Client: How can a small helical protein grip a site that mixes greasy strand residues, a charged arginine and a glycine-tipped tail with little to offer but backbone? My target is the molybdopterin synthase sulfur carrier subunit from the Terrabacteria group.

The target sequence is: MSKNKTMPIIRIPTPLRPYVNGQGEVPVQGKTVAEVMQDLVTQFPSLRPHLYNSEGQLRPFVNLFLGADNVKELQGLETPLNETDTLILIPSIAGG

My starting minibinder, 82 residues long, is: LNKNKKKYKMTKADLLEARLIIRAVKIDIEKLEKNPNKGSKEDREYLLMYHRESLKDILEYAADIPEEMLKKIKKYYKILSQ

The predicted pose of the binder on its target:
Amino acid sequence: MSKNKTMPIIRIPTPLRPYVNGQGEVPVQGKTVAEVMQDLVTQFPSLRPHLYNSEGQLRPFVNLFLGADNVKELQGLETPLNETDTLILIPSIAGG
Amino acid sequence: LNKNKKKYKMTKADLLEARLIIRAVKIDIEKLEKNPNKGSKEDREYLLMYHRESLKDILEYAADIPEEMLKKIKKYYKILSQ
């Protein structure tokens, strides 16, 4: 049993789990939010259209939380991540 | 209609995720009340269905939900199920 995280984790919301083989948490590679999100959809290509538009941009309703903080309130996609970090993916209606 | 399913105790990560889900649901309901036609209809309907299912999952599988959190989940689930 490995208790040592060696890479960040993305928690996947229930409606998206069919696209990641039913996993609730997916280990990802990367040092920033942008890098781990690209790794996620590289690992699970069927998830890509749910998170990215056809121009390769992250959809505005995709929000990522590092702890309780939305990364938009940190450094956005450039927010650095440690091997022990967990990102929580929470879609929300964009705009306003 | 509730199924007879075994529930699990919520970890710290489960509690944080549930709080974030509730906050996102509240914000999205409020945004739609202020601007019902914001964005595409397809996106609005998809995200509302997504939120409804996320709250339903918590209600069906989580044990020991804090009472104040449970009240909010039930309130928003009812709103989203209309």

Consultant: All structures and outcomes here are computed, not measured by experiment. The binder's first helix lies across the target's strand residues Arg11, Phe65, Ile88 and Ile90 and reaches the tail at Ser92 and Ile93. Its second helix covers the target around Pro15, Phe61 and Pro91. Each mutant is built on the running best and compared with it.

Client: Is the E17R mutant predicted to strengthen or weaken binding?

Consultant: It is predicted to weaken it. Binder Glu17, on the first helix, forms a salt bridge with target Arg11 and rests against Ile88. The mutant has no reliable bound structure, but replacing an attraction with two like charges is a plausible cause.

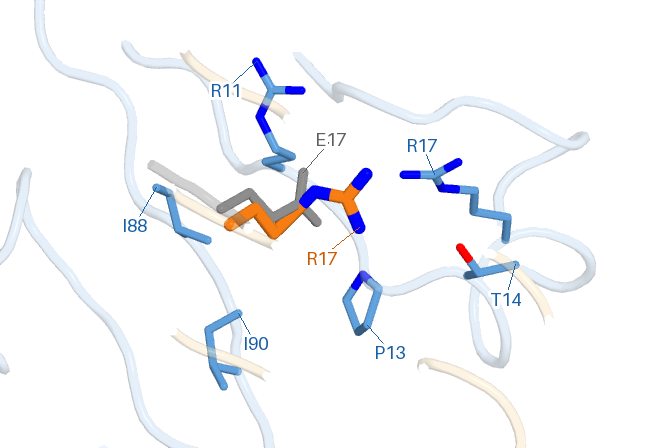
E17R is shown near target Arg11 and Ile88, with the old side chain gray, the new one orange and target residues blue. In every panel, a dashed line is a polar contact in that particular model; the text goes by what most predictions agree on, which may be fewer bonds.

Client: Is L16N likely to hurt the interaction?

Consultant: Yes, it is predicted to hurt. Binder Leu16, on the first helix, lies against target Gly67, Ala68 and Ile88. Where asparagine would sit is uncertain, though a polar amide is presumably a poor cover for that nonpolar patch.

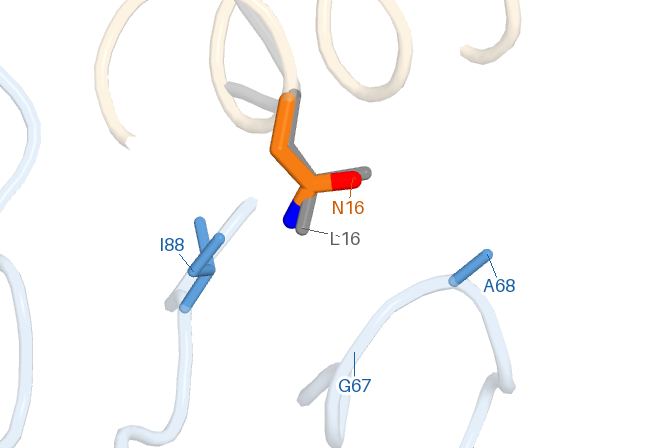
L16N is laid onto the earlier design's pose beside target Gly67, Ala68 and Ile88.

Client: Would you expect L20Y with R23I to destabilise the complex?

Consultant: Yes, I expect a less stable complex. On the first helix, Leu20 nestles among target Phe65, Ile88 and Ile90, while Arg23 only grazes target Phe65 and Ala68. Tyrosine may crowd the patch, but the mutant cannot be placed reliably and either mutation could contribute.

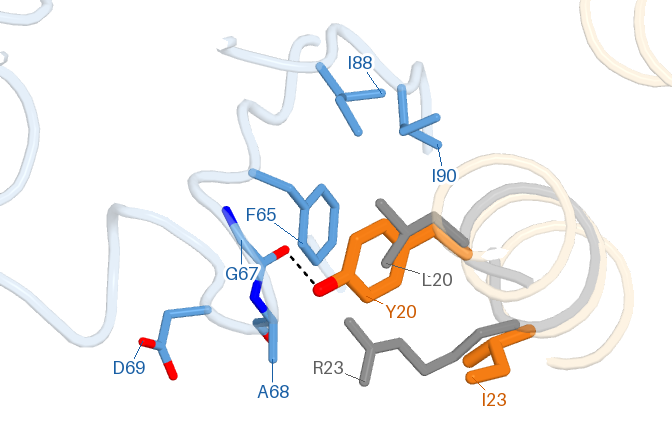
L20Y and R23I are shown with target Phe65, Ala68, Ile88 and Ile90.

Client: What does I27K do to affinity?

Consultant: It raises predicted affinity, and this mutant becomes the running best. Ile27, on the first helix, has no consistent partner, whereas lysine reaches the target's last residue, Gly96, and hydrogen-bonds to its backbone. A long, positive side chain probably suits the oxygens at the chain's end, enough to outweigh binder Leu32 losing touch with target Ile93.

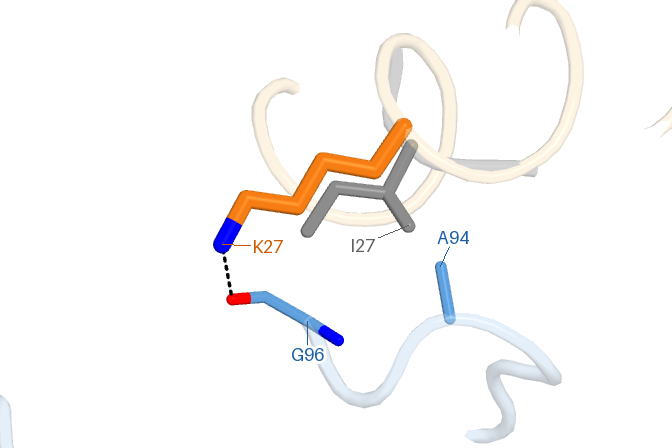
I27K is shown with target Ala94 and Gly96.

Client: Would ordering E17R with D28L give me a better binder than I have now?

Consultant: No, a far worse one is predicted, with no dependable bound structure. Besides reversing Glu17's charge, this removes Asp28, which hydrogen-bonds from the first helix to target Ser92 and the backbone of Ile93 and Ala94. Leucine cannot make those bonds, so the binder probably loses its hold in both places.

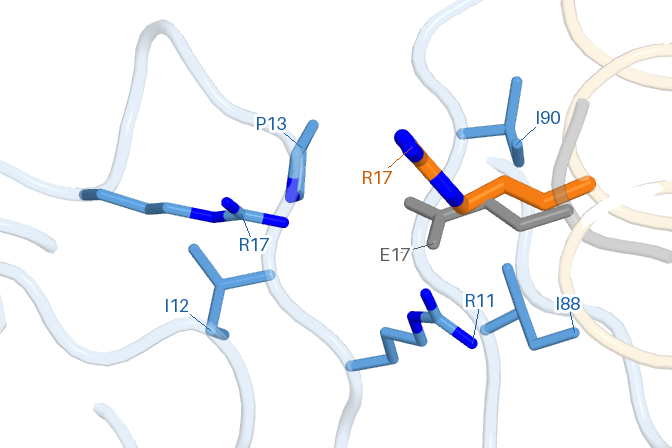
E17R is shown with target Arg11, Arg17 and Ile88.

Client: Is E17H predicted to strengthen or weaken binding?

Consultant: The prediction is weaker binding. Histidine still touches target Arg11 and Ile88, but the salt bridge disappears, and binder Leu16 parts from target Ile88. This suggests that filling the space is not enough and that the negative charge matters.

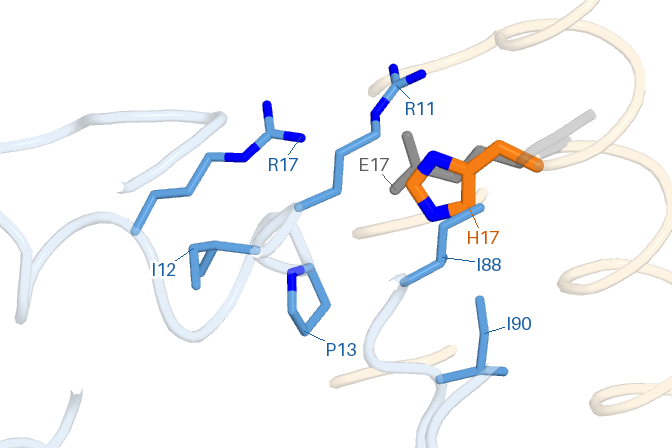
E17H is shown with target Arg11, Ile88 and Ile90.

Client: Is D14W with E17M likely to hurt the interaction?

Consultant: Yes, the predicted loss is large. Binder Asp14 and Glu17, a helical turn apart, both pair with target Arg11. The new contacts are uncertain, but neither tryptophan nor methionine can balance the arginine's charge, which may explain the loss. Their separate shares are unknown.

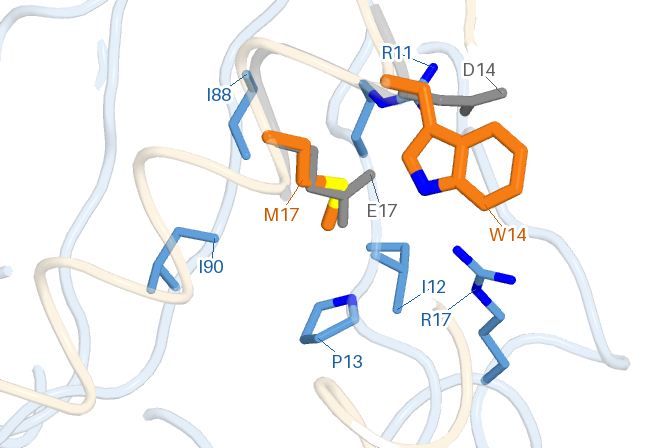
D14W and E17M are shown with target Arg11, Pro13 and Ile88.

Client: Would you expect L16Y to destabilise the complex?

Consultant: Yes, I expect it to, severely. Binder Leu16 fits against target Gly67 and Ile88, and no convincing arrangement emerges with tyrosine. The ring may be too bulky. Since asparagine also fares poorly, this position seems to favor a moderately sized, nonpolar group.

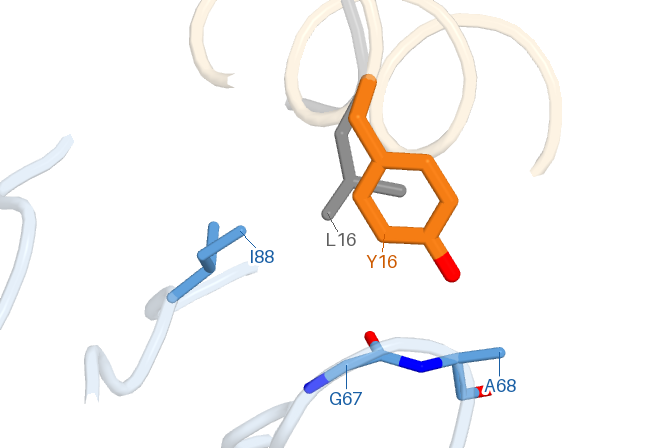
L16Y is shown with target Gly67, Ala68 and Ile88.

Client: What does R23L do to affinity?

Consultant: It reduces predicted affinity. In the running best, Arg23 hydrogen-bonds to the backbone of target Gly96. Leucine finds no lasting contact, and binder Lys27 no longer lies snugly against Gly96. Binder Leu32 and Leu47 pick up target Ile93 and Phe61, respectively, but apparently that cannot repay a looser hold on the tail's tip.

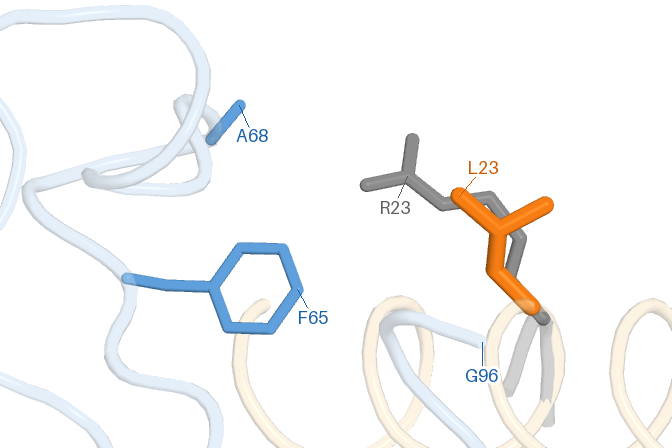
R23L is shown with target Phe65, Ala68 and Gly96.

Client: Would ordering R23K with D28N give me a better binder?

Consultant: No, it is predicted to be far worse. Arg23 and Asp28 both hydrogen-bond to the target's tail, and the mutant's placement is unresolved. Lysine keeps the charge with less reach, while asparagine keeps the shape but swaps an accepting oxygen for a donor and loses the charge. Either could spoil the fit to the tail's backbone.

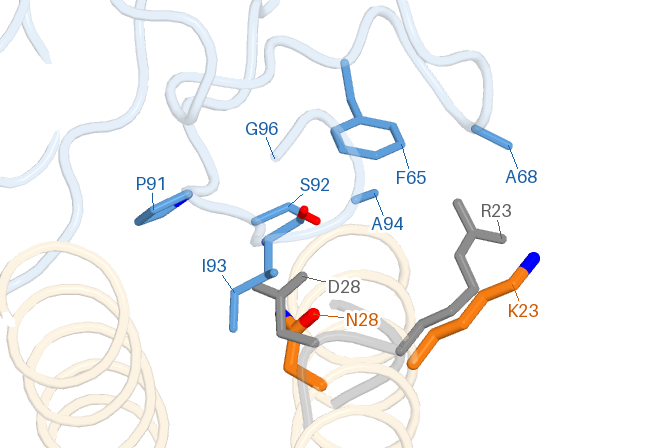
R23K and D28N are shown with target Ser92, Ile93, Ala94 and Gly96.

Client: Is L20V predicted to strengthen or weaken binding?

Consultant: It is predicted to weaken it greatly. Binder Leu20 reaches into the cluster of target Phe65, Ile88 and Ile90. There is no trustworthy structure with valine, but it is probably too short to fill that space, and its branching is less favorable in a helix.

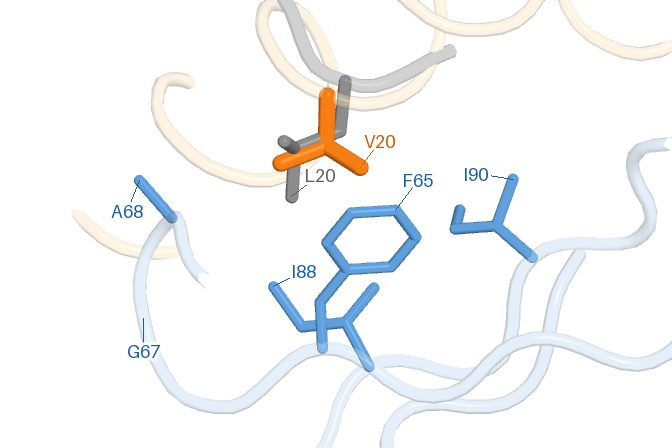
L20V is shown with target Phe65, Ile88 and Ile90.

Client: Is A24Q likely to hurt the interaction?

Consultant: Yes, the modelled interaction suffers. Ala24, on the first helix, just brushes target Ile90, Pro91, Ser92 and Gly96. Glutamine's contacts cannot be read with confidence, but I infer that the gap is too tight for a long side chain.

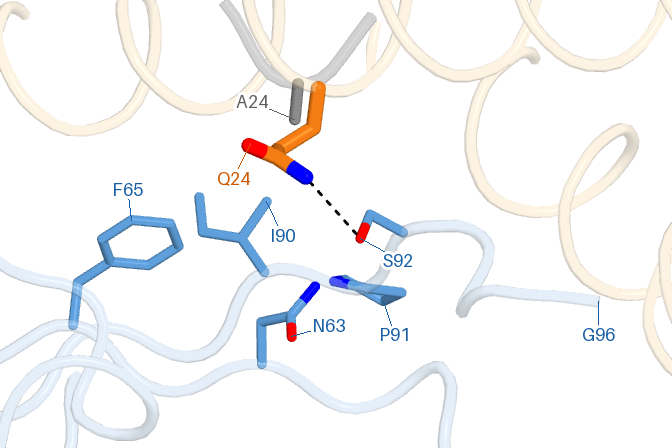
A24Q is shown with target Ile90, Pro91, Ser92 and Gly96.

Client: Would you expect L47K to destabilise the complex?

Consultant: Yes, I expect a much less stable complex. Leu47, on the second helix, sits against target Pro91, Ser92 and Ile93. The mutant has no well-defined binding arrangement, perhaps because lysine would have to bury its charge against a largely nonpolar surface.

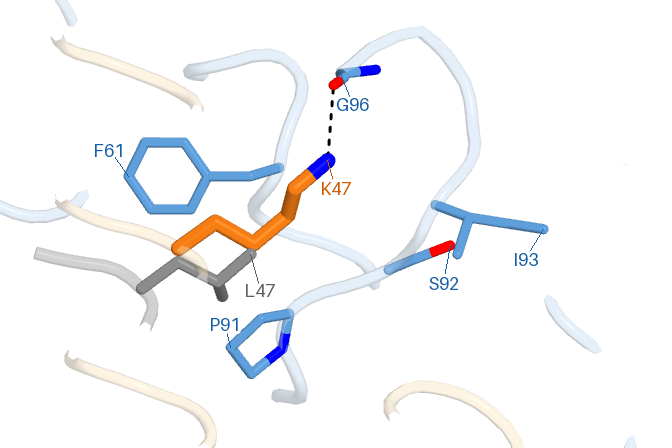
L47K is shown with target Phe61, Pro91, Ser92 and Ile93.

Client: What does Y50L do to affinity?

Consultant: It raises predicted affinity greatly, so Y50L joins I27K in the running best. Tyr50, on the second helix, touches target Pro15, Leu16 and Pro91. Leucine keeps the proline contacts, and binder Glu53 now meets target Pro15. The smaller side chain may let the helix settle more comfortably while still covering the nonpolar rings.

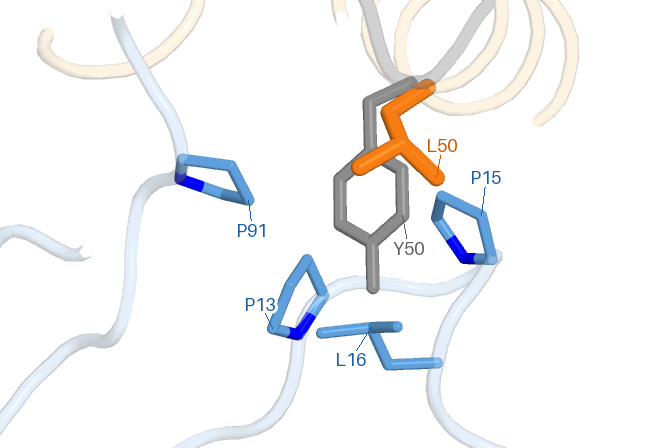
Y50L is shown with target Pro13, Pro15, Leu16 and Pro91.

Client: Would ordering L47V with I65T give me a better binder?

Consultant: Yes, a far better one is predicted, and both mutations enter the running best. Val47 keeps leucine's contacts with target Phe61, Pro91 and Ile93 and adds Ser92. Binder position 65 lies in a loop and has no regular target contact as either residue. A more compact fit at 47 is plausible, but the small contact change hardly explains so large a gain, and neither mutation can be credited alone.

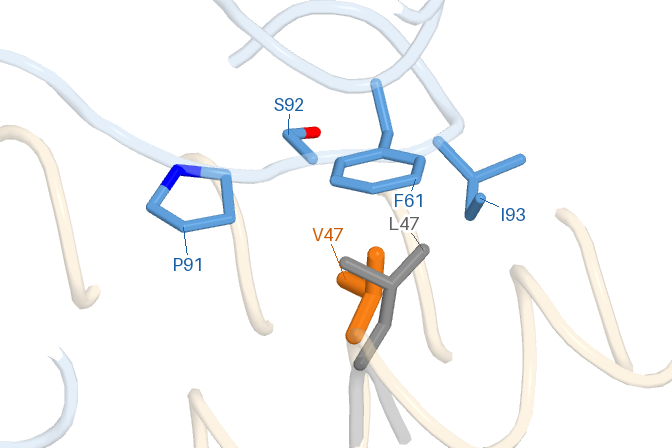
L47V is shown with target Phe61, Pro91, Ser92 and Ile93.

Client: Is D28Q predicted to strengthen or weaken binding?

Consultant: Predicted binding is far weaker. Binder Asp28 hydrogen-bonds to target Ser92 and the backbone of Ile93 and Ala94, while the glutamine mutant yields no reliable complex. Glutamine is polar too, but longer and neutral, so this stretch of tail seems to favor a short carboxylate.

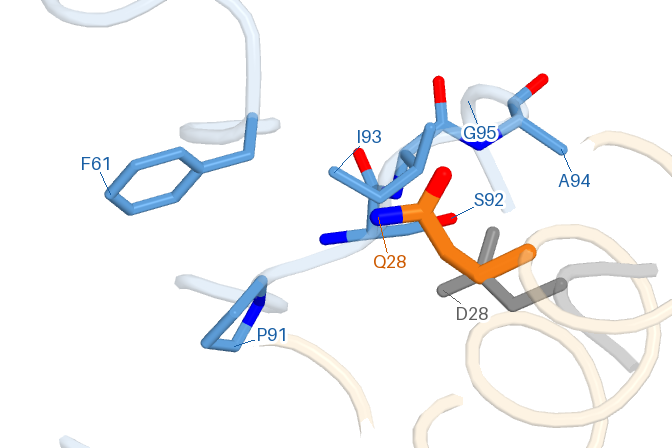
D28Q is laid onto the earlier design's pose beside target Ser92, Ile93 and Ala94.

Client: Is Y46F likely to hurt the interaction?

Consultant: No, the predicted interaction stays about the same, and the running best keeps Tyr46. This second-helix residue hydrogen-bonds to target His50 and leans on Phe61; phenylalanine touches both without the bond. Binder Asp43 gains a salt bridge to target Arg59 and binder Leu50 reaches target Leu16, while binder Lys31 leaves target Ile93. Either the hydroxyl adds little or these shifts offset its loss.

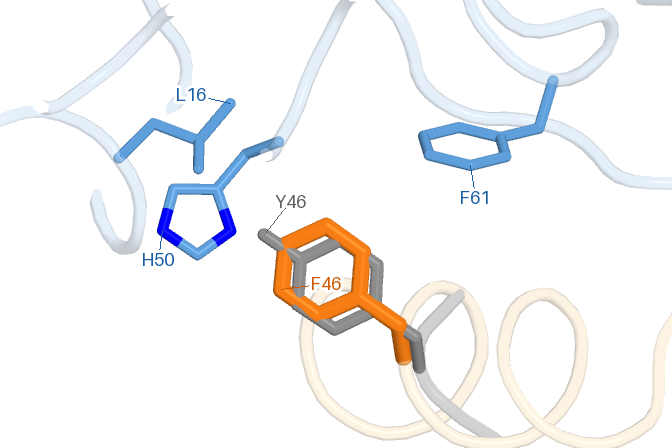
Y46F is shown with target Leu16, His50 and Phe61.

Client: Would you expect A24S to destabilise the complex?

Consultant: No, computed stability is about the same, so the mutation is not carried forward. Where alanine only skims the target, serine hydrogen-bonds to the backbone of target Pro91. Binder Glu17 gains a salt bridge with target Arg17, and binder Leu32 replaces Lys31 against target Ile93, but binder Arg23 loses its close fit to target Gly96. The gains and losses appear to cancel.

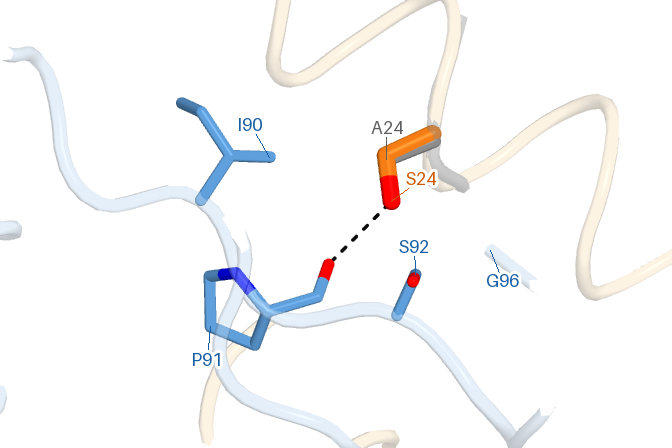
A24S is shown with target Ile90, Pro91, Ser92 and Gly96.

Client: Which design comes out best overall?

Consultant: The one carrying I27K, L47V, Y50L and I65T, which is predicted to bind far better than the start, with a confidently modelled interface.

Its sequence is: LNKNKKKYKMTKADLLEARLIIRAVKKDIEKLEKNPNKGSKEDREYVLMLHRESLKDILEYAADTPEEMLKKIKKYYKILSQ

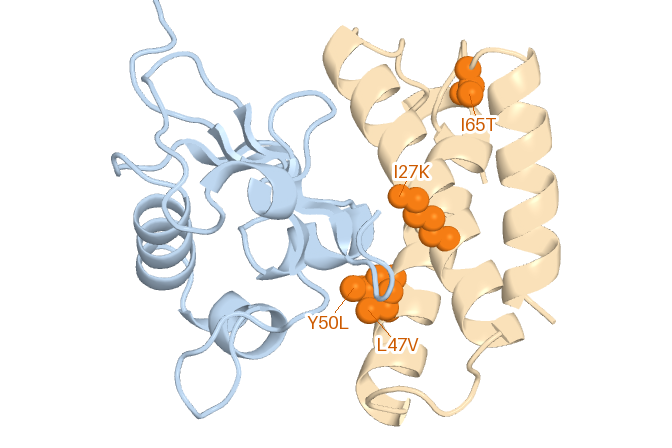
The whole final complex is shown with the target pale blue, the binder pale orange and the side chains that differ from the start as orange spheres.

Client: So what does this target want from a binder?

Consultant: Along the first helix, the predictions favor acidic residues at 14 and 17 facing target Arg11, though only position 17 is examined alone. They favor leucines at 16 and 20 over the nonpolar patch around target Ile88. For the target's tail, they favor binder Asp28 bonding to the stretch from Ser92 to Ala94, with the long, positive Arg23 and Lys27 reaching target Gly96. Binder position 24 is best kept small, as alanine or serine.

On the second helix, they favor modest nonpolar side chains against the target's prolines: leucine at 50 and valine at 47, the latter supported only together with Thr65. Either tyrosine or phenylalanine serves at 46, beside target Phe61.

They argue against positive charge at binder positions 17 and 47, a long side chain at 24, and giving up Arg23 or either leucine at 16 and 20. Even swaps that look mild, such as L20V and D28Q, carry large predicted costs, so a side chain needs to match this site in length as well as chemistry.